Engineer: This site on a bacterial toxin sets a hydrophobic patch beside a strand and loop crowded with acidic residues. How does one antibody Fv accommodate both?

The target sequence: MQKVDFNDVMVAINRGNILDIVHHPQRKKYPNQRIFIIQINQYAYLVPFIEDEEKIFLKTIYPSRKATKDYIINK

The starting Fv: VH: EVQLVESGGGLVQPGRSLRLSCAASGFTISESSMHWARQVPGKGLEWVSGISAEGDITEYADSVKGRFAMSRDNAKNSLYLEMNSLRTEDTALYYCAKTREFDISSIPLGLGVWGQGTTVTVSS VL: DIQMTQSPSSLSASVGDRVTITCRASQSIENRLSWYQQKPGKAPKLLINSYILLFSGVPPWFSGSGSGTDFTLTISSLQPEDFATYYCQQLQGPIATFGQGTKVEIK

Predicted starting complex, target first:
């Protein structure tokens, strides 16, 4: 079973396959964190990140059935 | 605090030379692509030159190629622009700027940090 | 050489208006286009990174779209603080090119 890694994320971003960018739903706990919603192979992945003036720091990658439904299937 | 501060501007006659400096603080200058841009007051932005993060590739706008030389000094965390054979058309406010990148790649995302600029006036 | 052409060069608008600024590249730049805002006497401020990413702290009424050669910056509801000049820019490695700018003025 292939796992999606950050190289796959960077390829998807480079191709413009960003479906949305949202704030972390726990705004009190993560006030400065946003989430890329990225399409890879017809599936949506959430990639939380933080940023400063110099860089965007990617935190992790997880697949999302809900985002796949909302952004890809029900589009 | 991430900051870029330009200096070295002034009034100079056509055909003369001038050296601009850009001092960086809050980050290491060799970790990002660095750029010079300029702007005539009331006019648009013009890219002048860029240097890769590794420092091995420099590129110049056609209007300055052969006359300007960009370099950096990692020990002083500073960027330089040597401007030779100056023309009245080179009169402008000169900015230095730093790219943003993803933490896992060197793909530039845009010029995220800018200095305040230093003014160069080339006039008889 | 890649040339960037913005349209319009200037426009007048009222608070609350939807404003659309376009940028055309002379050849495909894929998603390597950024947008900047500049107010008089200030350095440019990055609004949209390459790959259609809003810079942190940019208001949600800004958006970017497009790929290849044709790109659009949209201000869905113009605010008083949004009267400024806007630039597109392509950036690939150590090479960049700005558009000529679009001045957004109060009507």

Analyst: Every structure and binding outcome here comes from a model, and none is measured. Numbering is sequential along each chain. H: and L: mark the antibody's heavy and light chains, and unprefixed residues are the target's.

Engineer: In the starting design, H:Lys98 rests against Glu54. H:Arg100 forms a salt bridge with Glu51 and hydrogen-bonds to the backbone of Asp52 and Glu53. Verdict on H:K98G + H:R100G?

Analyst: Highly detrimental, by prediction. No reliable bound arrangement emerges. Losing two positive side chains beside the acidic loop probably matters, and glycines may also loosen CDR-H3.

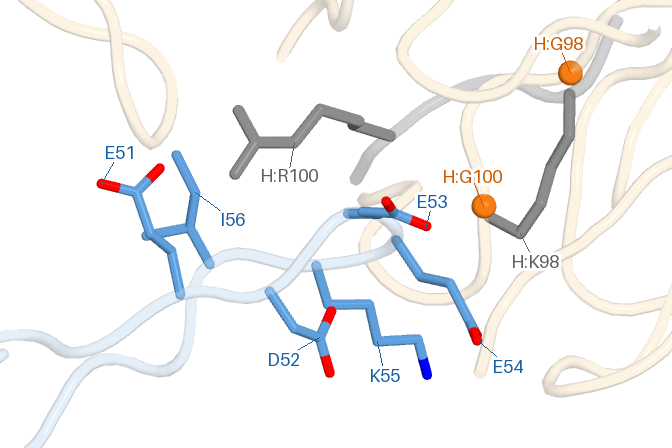
H:R100G and H:K98G laid onto the earlier pose beside Glu51 through Ile56, with old side chains gray, new ones orange and target residues blue. In every panel, a dashed line is a polar contact in that particular model; the description keeps to bonds found in a majority of the models.

Engineer: H:Asp103 hydrogen-bonds to the backbone of Ile56 and Leu58 and touches Phe57. H:Ser105 grazes Met10, and H:Gly112 grazes Glu53. What would you expect from H:D103Y + H:S105A + H:G112W?

Analyst: Probably weaker binding. The model cannot place this variant with confidence. Two new aromatic rings may crowd the loop, but that is conjecture.

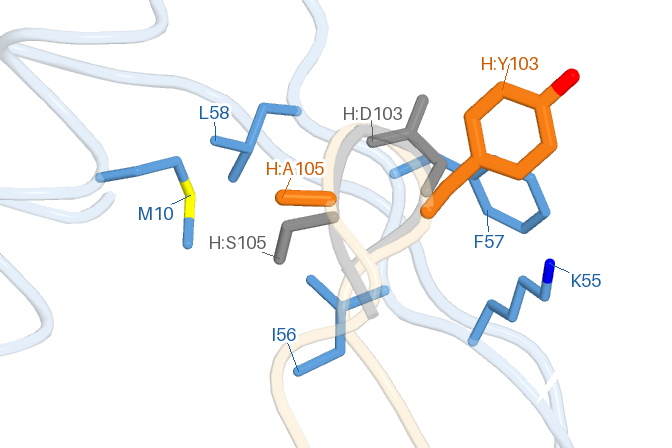
H:D103Y and H:S105A near Met10, Ile56, Phe57 and Leu58.

Engineer: H:Ile104 packs against Phe6, Met10 and Leu58, L:Leu53 meets Ile21 and Phe36, and L:Arg32 has no stable contact. Does H:I104V + L:R32Y + L:L53I weaken or strengthen binding?

Analyst: It strengthens predicted binding and becomes the current lead. H:Val104 keeps all three partners, L:Ile53 adds Ile18, L:Tyr32 hydrogen-bonds to Asn14, and H:Ser105 settles against Met10. A better fit over the hydrophobic patch is plausible, though no single substitution can take the credit.

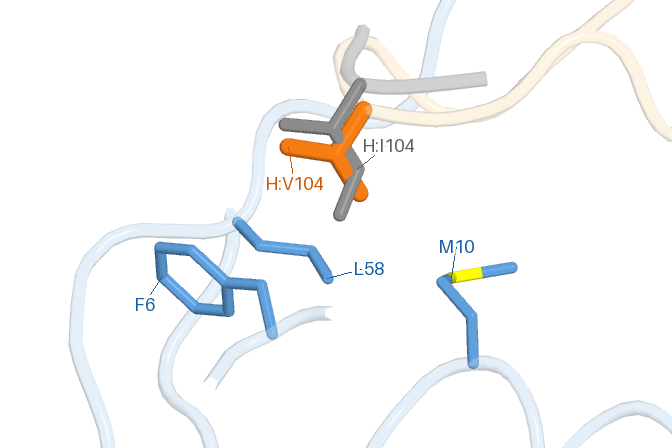
H:I104V beside Phe6, Met10 and Leu58.

Engineer: H:Lys98 still touches Glu54, while L:Tyr51 lies against Ile13 and Asn14 and hydrogen-bonds to the latter. Verdict on H:K98R + L:Y51W?

Analyst: Detrimental in the model. H:Arg98 gains a salt bridge and a backbone hydrogen bond with Glu54, but approaches the positive Lys55. L:Trp51 keeps the packing and loses the hydrogen bond. Charge repulsion or the missing hydroxyl could outweigh the gains.

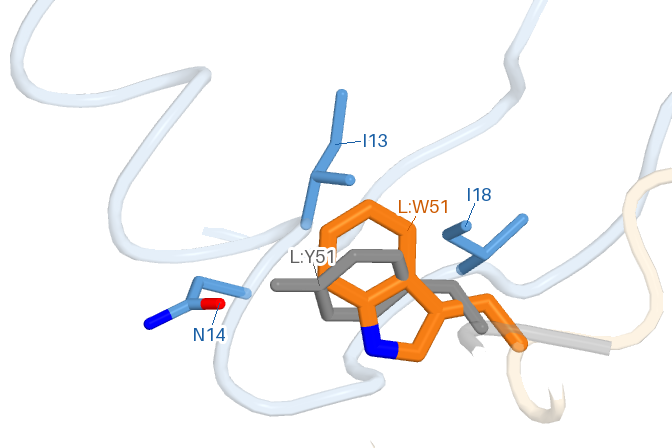
L:Y51W beside Ile13, Asn14 and Ile18.

Engineer: H:Val104 covers Phe6, Met10 and Leu58, L:Asn31 skims Asn14, Arg15 and Gly16, and L:Tyr51 holds Ile13 and Asn14. What should H:V104S + L:N31T + L:Y51L do?

Analyst: Probably weaken binding greatly. There is no dependable pose to inspect. Serine is small and polar for a hydrophobic patch, and leucine cannot supply tyrosine's hydrogen bond, so both are suspects.

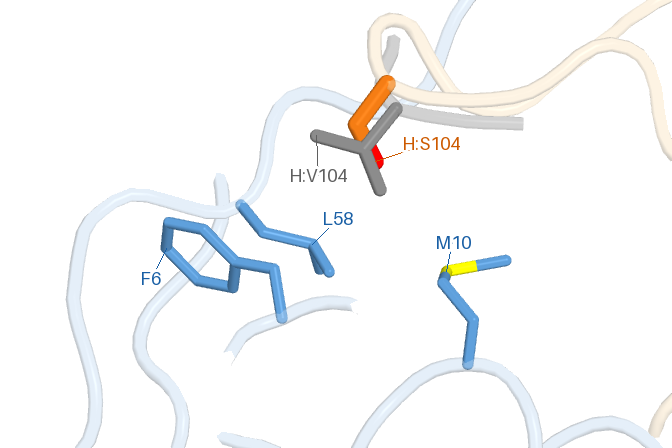
H:V104S beside Phe6, Met10 and Leu58.

Engineer: H:Arg100 bridges to Glu51 and bonds to the Asp52 backbone, and H:Ser105 touches Met10. Does H:R100K + H:S105A weaken or strengthen binding?

Analyst: Neither; the prediction is about steady, and the current lead stays. H:Lys100 preserves both polar interactions, and H:Ala105 still meets Met10. Some peripheral contacts shift. Either long, positive side chain seems able to serve the acidic loop.

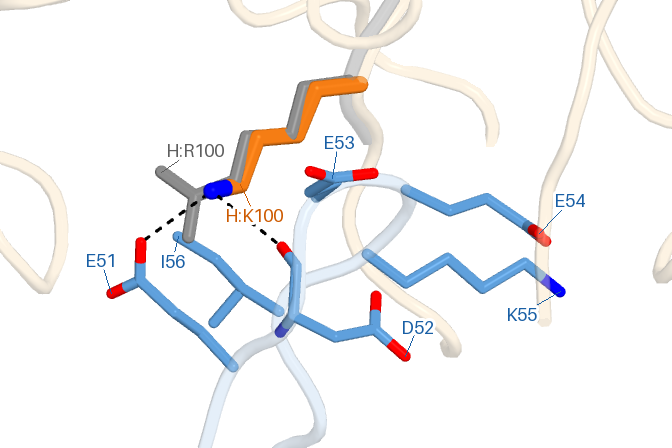
H:R100K beside Glu51, Asp52, Glu53 and Glu54.

Engineer: H:Phe27 touches Glu54. H:Glu101 pairs its backbone with Glu54 and Ile56, and H:Asp103 bonds to the backbone of Ile56 and Leu58. Verdict on H:F27H + H:E101D + H:D103Q?

Analyst: Predicted to be detrimental. H:His27 and H:Asp101 keep their predecessors' contacts. H:Gln103 retains Ile56 and Phe57 but loses the Leu58 hydrogen bond. Short aspartate may suit that backbone better, which fits the earlier tyrosine variant too, although neither isolates the position.

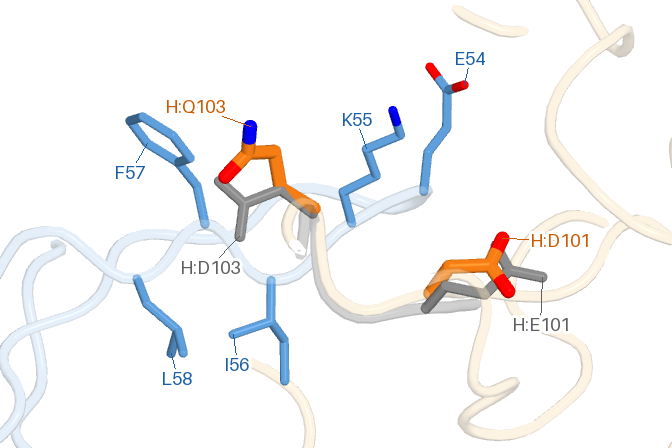
H:D103Q and H:E101D along Glu54, Lys55, Ile56, Phe57 and Leu58.

Engineer: H:Thr99 hardly reaches Glu54, H:Glu101 makes those backbone bonds, and L:Ile52 has no lasting contact. What do you expect of H:T99I + H:E101T + L:I52N?

Analyst: Probably stronger binding, so this is now the current lead. H:Thr101 keeps the backbone pairing, H:Ile99 and L:Asn52 only brush Glu54 and Ile21 respectively, and L:Ile53 gains Ile56. A salt bridge from H:Glu31 to Lys55 disappears. Threonine favors strand geometry and removes a negative charge near the acidic loop, which may help, but the contacts do not settle the cause.

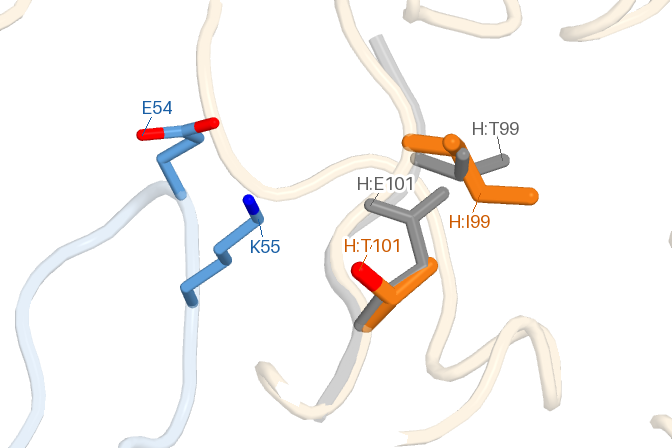
H:E101T and H:T99I near Glu54 and Lys55.

Engineer: L:Phe55 makes only glancing contact with Arg34 and Glu51. Does L:F55R weaken or strengthen binding?

Analyst: It strengthens binding in the model and is carried forward. L:Arg55 hydrogen-bonds to the Glu53 backbone, and L:Ser56 regains a backbone bond to Glu51, while a few heavy-chain packing contacts lapse. This substitution stands alone, so it earns the credit. A positive hydrogen-bond donor probably suits this acidic region better than a loosely engaged ring.

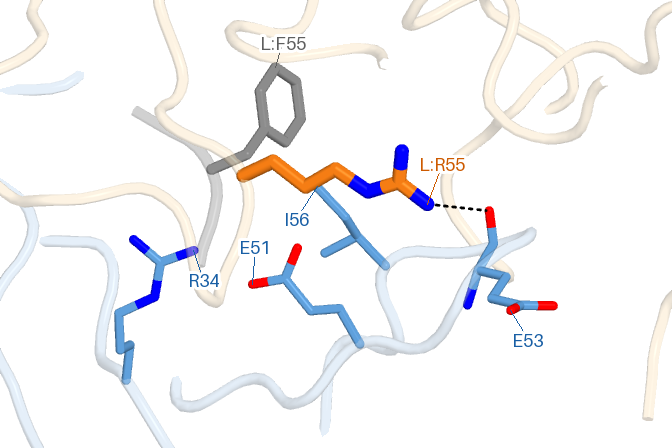
L:F55R near Arg34, Glu51, Glu53 and Ile56.

Engineer: Neither H:Ser106 nor L:Gln92 has a steady partner on the target. Verdict on H:S106P + L:Q92R?

Analyst: Beneficial, as computed, and it becomes the current lead. Neither new residue engages the target, though H:Phe27 returns to Glu54. The contacts do not explain the gain. Proline might stiffen CDR-H3 in a useful shape.

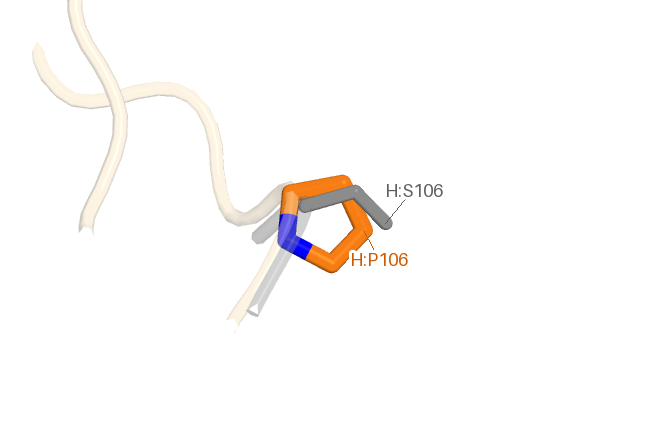
H:S106P, with no target residue close enough to draw.

Engineer: H:Arg100 holds Glu51 and the backbone of Asp52 and Glu53. L:Tyr51 meets Ile13 and Asn14, and L:Ile95 has no regular contact. What would H:R100M + L:Y51A + L:I95T do?

Analyst: Probably weaken binding. H:Met100 lies against Glu54, Lys55 and Ile56 without arginine's polar bonds, and neither L:Ala51 nor L:Thr95 engages the target. L:Arg55 picks up a salt bridge to Glu51 and L:Asn31 bonds to the Ile13 backbone, apparently too little to compensate.

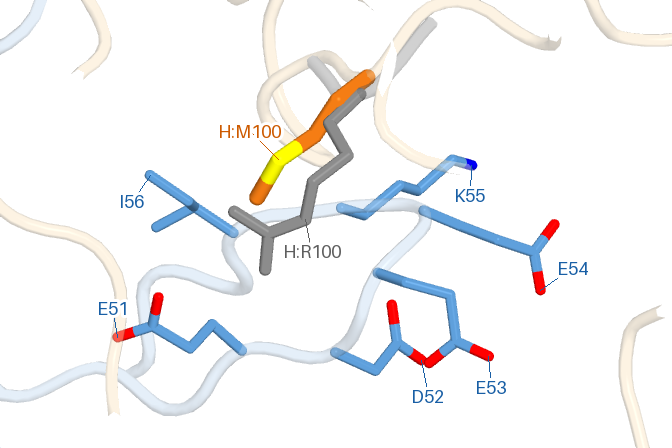
H:R100M beside Glu51 through Ile56.

Engineer: Take H:Arg100 alone, with its salt bridge and backbone hydrogen bonds. Does H:R100F weaken or strengthen binding?

Analyst: It weakens predicted binding. H:Phe100 packs broadly from Glu51 to Ile56 but makes none of those bonds. L:Arg55 again takes over Glu51, while L:Tyr51 loses Ile13 and its hydrogen bond to Asn14. Given that lysine is tolerated, the likely lesson is that packing cannot replace charge and hydrogen bonding here.

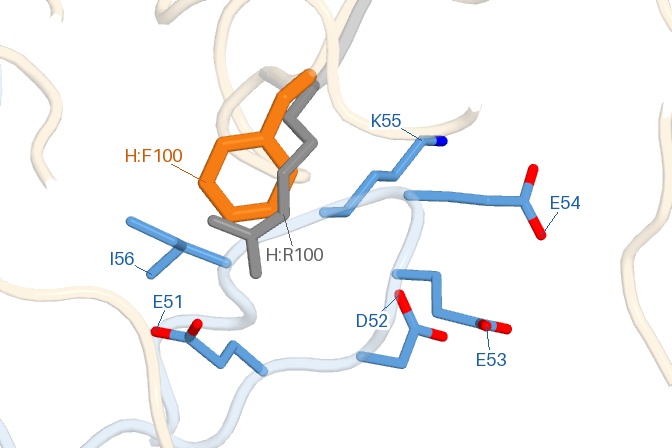
H:R100F beside Glu51 through Ile56.

Engineer: H:Ile99 brushes Glu54, H:Arg100 grips the acidic loop, and L:Tyr51 holds Ile13 and Asn14. Verdict on H:I99T + H:R100M + L:Y51A?

Analyst: Detrimental, the model says. H:Thr99 remains marginal, H:Met100 offers only packing, and L:Ala51 loses contact, while L:Arg55 bridges to Glu51. Both variants carrying this methionine and alanine fall behind, which points to that pair without separating them.

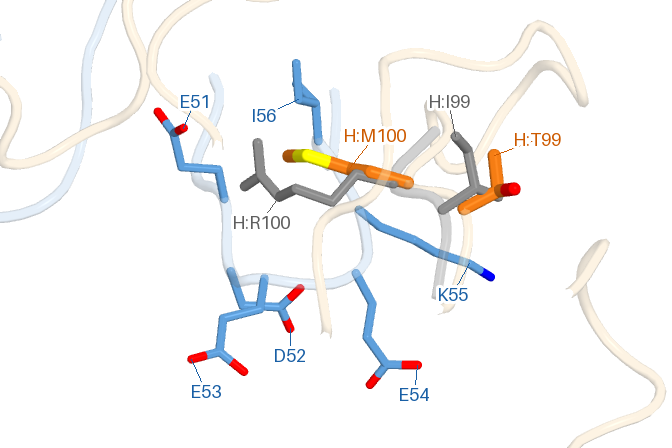
H:R100M and H:I99T near Glu51 through Ile56.

Engineer: H:Leu109 rests on Ile56, and L:Tyr51 on Ile13 and Asn14. What do you expect from H:L109E + L:Y51I?

Analyst: Probably much weaker binding. H:Glu109 leaves Ile56 and scarcely reaches Asn14, L:Ile51 makes no stable contact, and H:Arg100 loses its bond to the Glu53 backbone. Placing a carboxylate beside hydrophobic surface is likely costly, on top of losing the tyrosine.

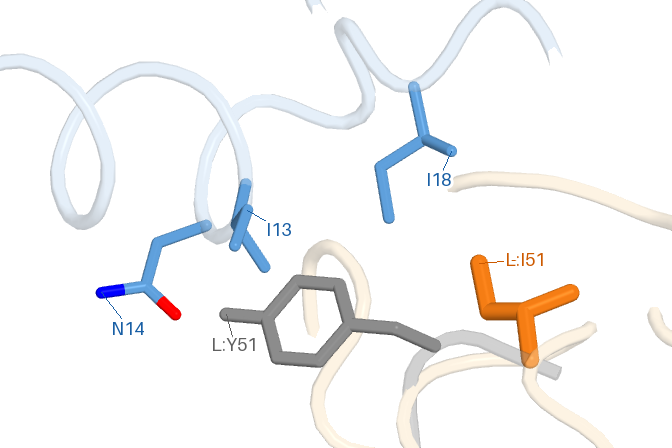
L:Y51I near Ile13, Asn14 and Ile18.

Engineer: H:Thr101 pairs with the backbone of Glu54 and Ile56. H:Phe102 nestles among Met10, Ile13, Phe36, Ile56 and Leu58. Does H:T101W + H:F102S weaken or strengthen binding?

Analyst: It weakens predicted binding severely, leaving no trustworthy pose. Serine would leave the hydrophobic pocket largely empty, and tryptophan may disturb the strand pairing. Their effects cannot be separated.

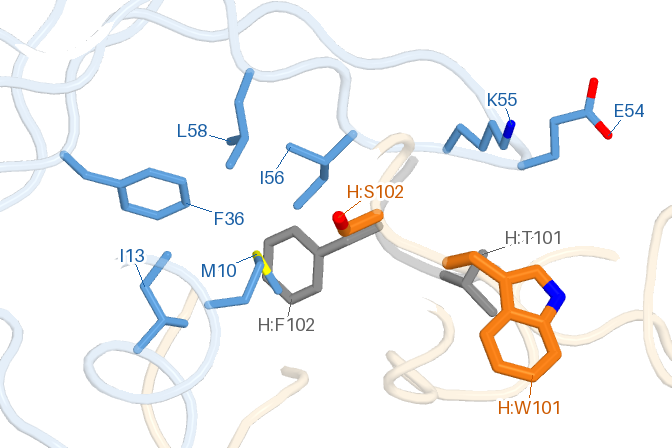
H:F102S and H:T101W near Met10, Ile13, Phe36, Glu54, Ile56 and Leu58.

Engineer: Which design comes out best overall?

Analyst: The one carrying H:T99I + H:E101T + H:I104V + H:S106P + L:R32Y + L:I52N + L:L53I + L:F55R + L:Q92R. It is predicted to bind far better than the start, with a confidently modelled interface, although the hydrogen bonds first seen from L:Tyr32 and L:Arg55 are not among its steady contacts.

Its sequence: VH: EVQLVESGGGLVQPGRSLRLSCAASGFTISESSMHWARQVPGKGLEWVSGISAEGDITEYADSVKGRFAMSRDNAKNSLYLEMNSLRTEDTALYYCAKIRTFDVSPIPLGLGVWGQGTTVTVSS VL: DIQMTQSPSSLSASVGDRVTITCRASQSIENYLSWYQQKPGKAPKLLINSYNILRSGVPPWFSGSGSGTDFTLTISSLQPEDFATYYCQQLRGPIATFGQGTKVEIK

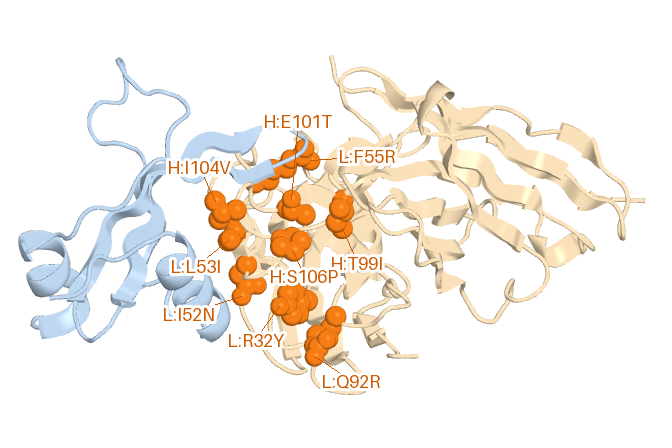
The whole final complex, with the target pale blue, the binder pale orange and side chains that differ from the start as orange spheres.

Engineer: So what does this target want from a binder?

Analyst: The predictions favor hydrophobic cover for the patch: H:Phe102 in the central pocket, a branched residue such as valine at H:104, leucine at H:109 and isoleucine at L:53. They favor strand-like pairing through H:Thr101 and H:Asp103, with aspartate also bonding to the Leu58 backbone.

At the acidic loop they favor arginine or lysine at H:100 and arginine at L:55, the two positions probed by single substitutions. Tyrosine at L:51 appears worth keeping for both its ring and its hydroxyl, since every variant replacing it does worse, though always alongside other changes.

They argue against uncharged residues at H:100, small polar or acidic ones over the hydrophobic patch, and bulky rings at H:101 or H:103, with the last two cautions inferred from combined substitutions.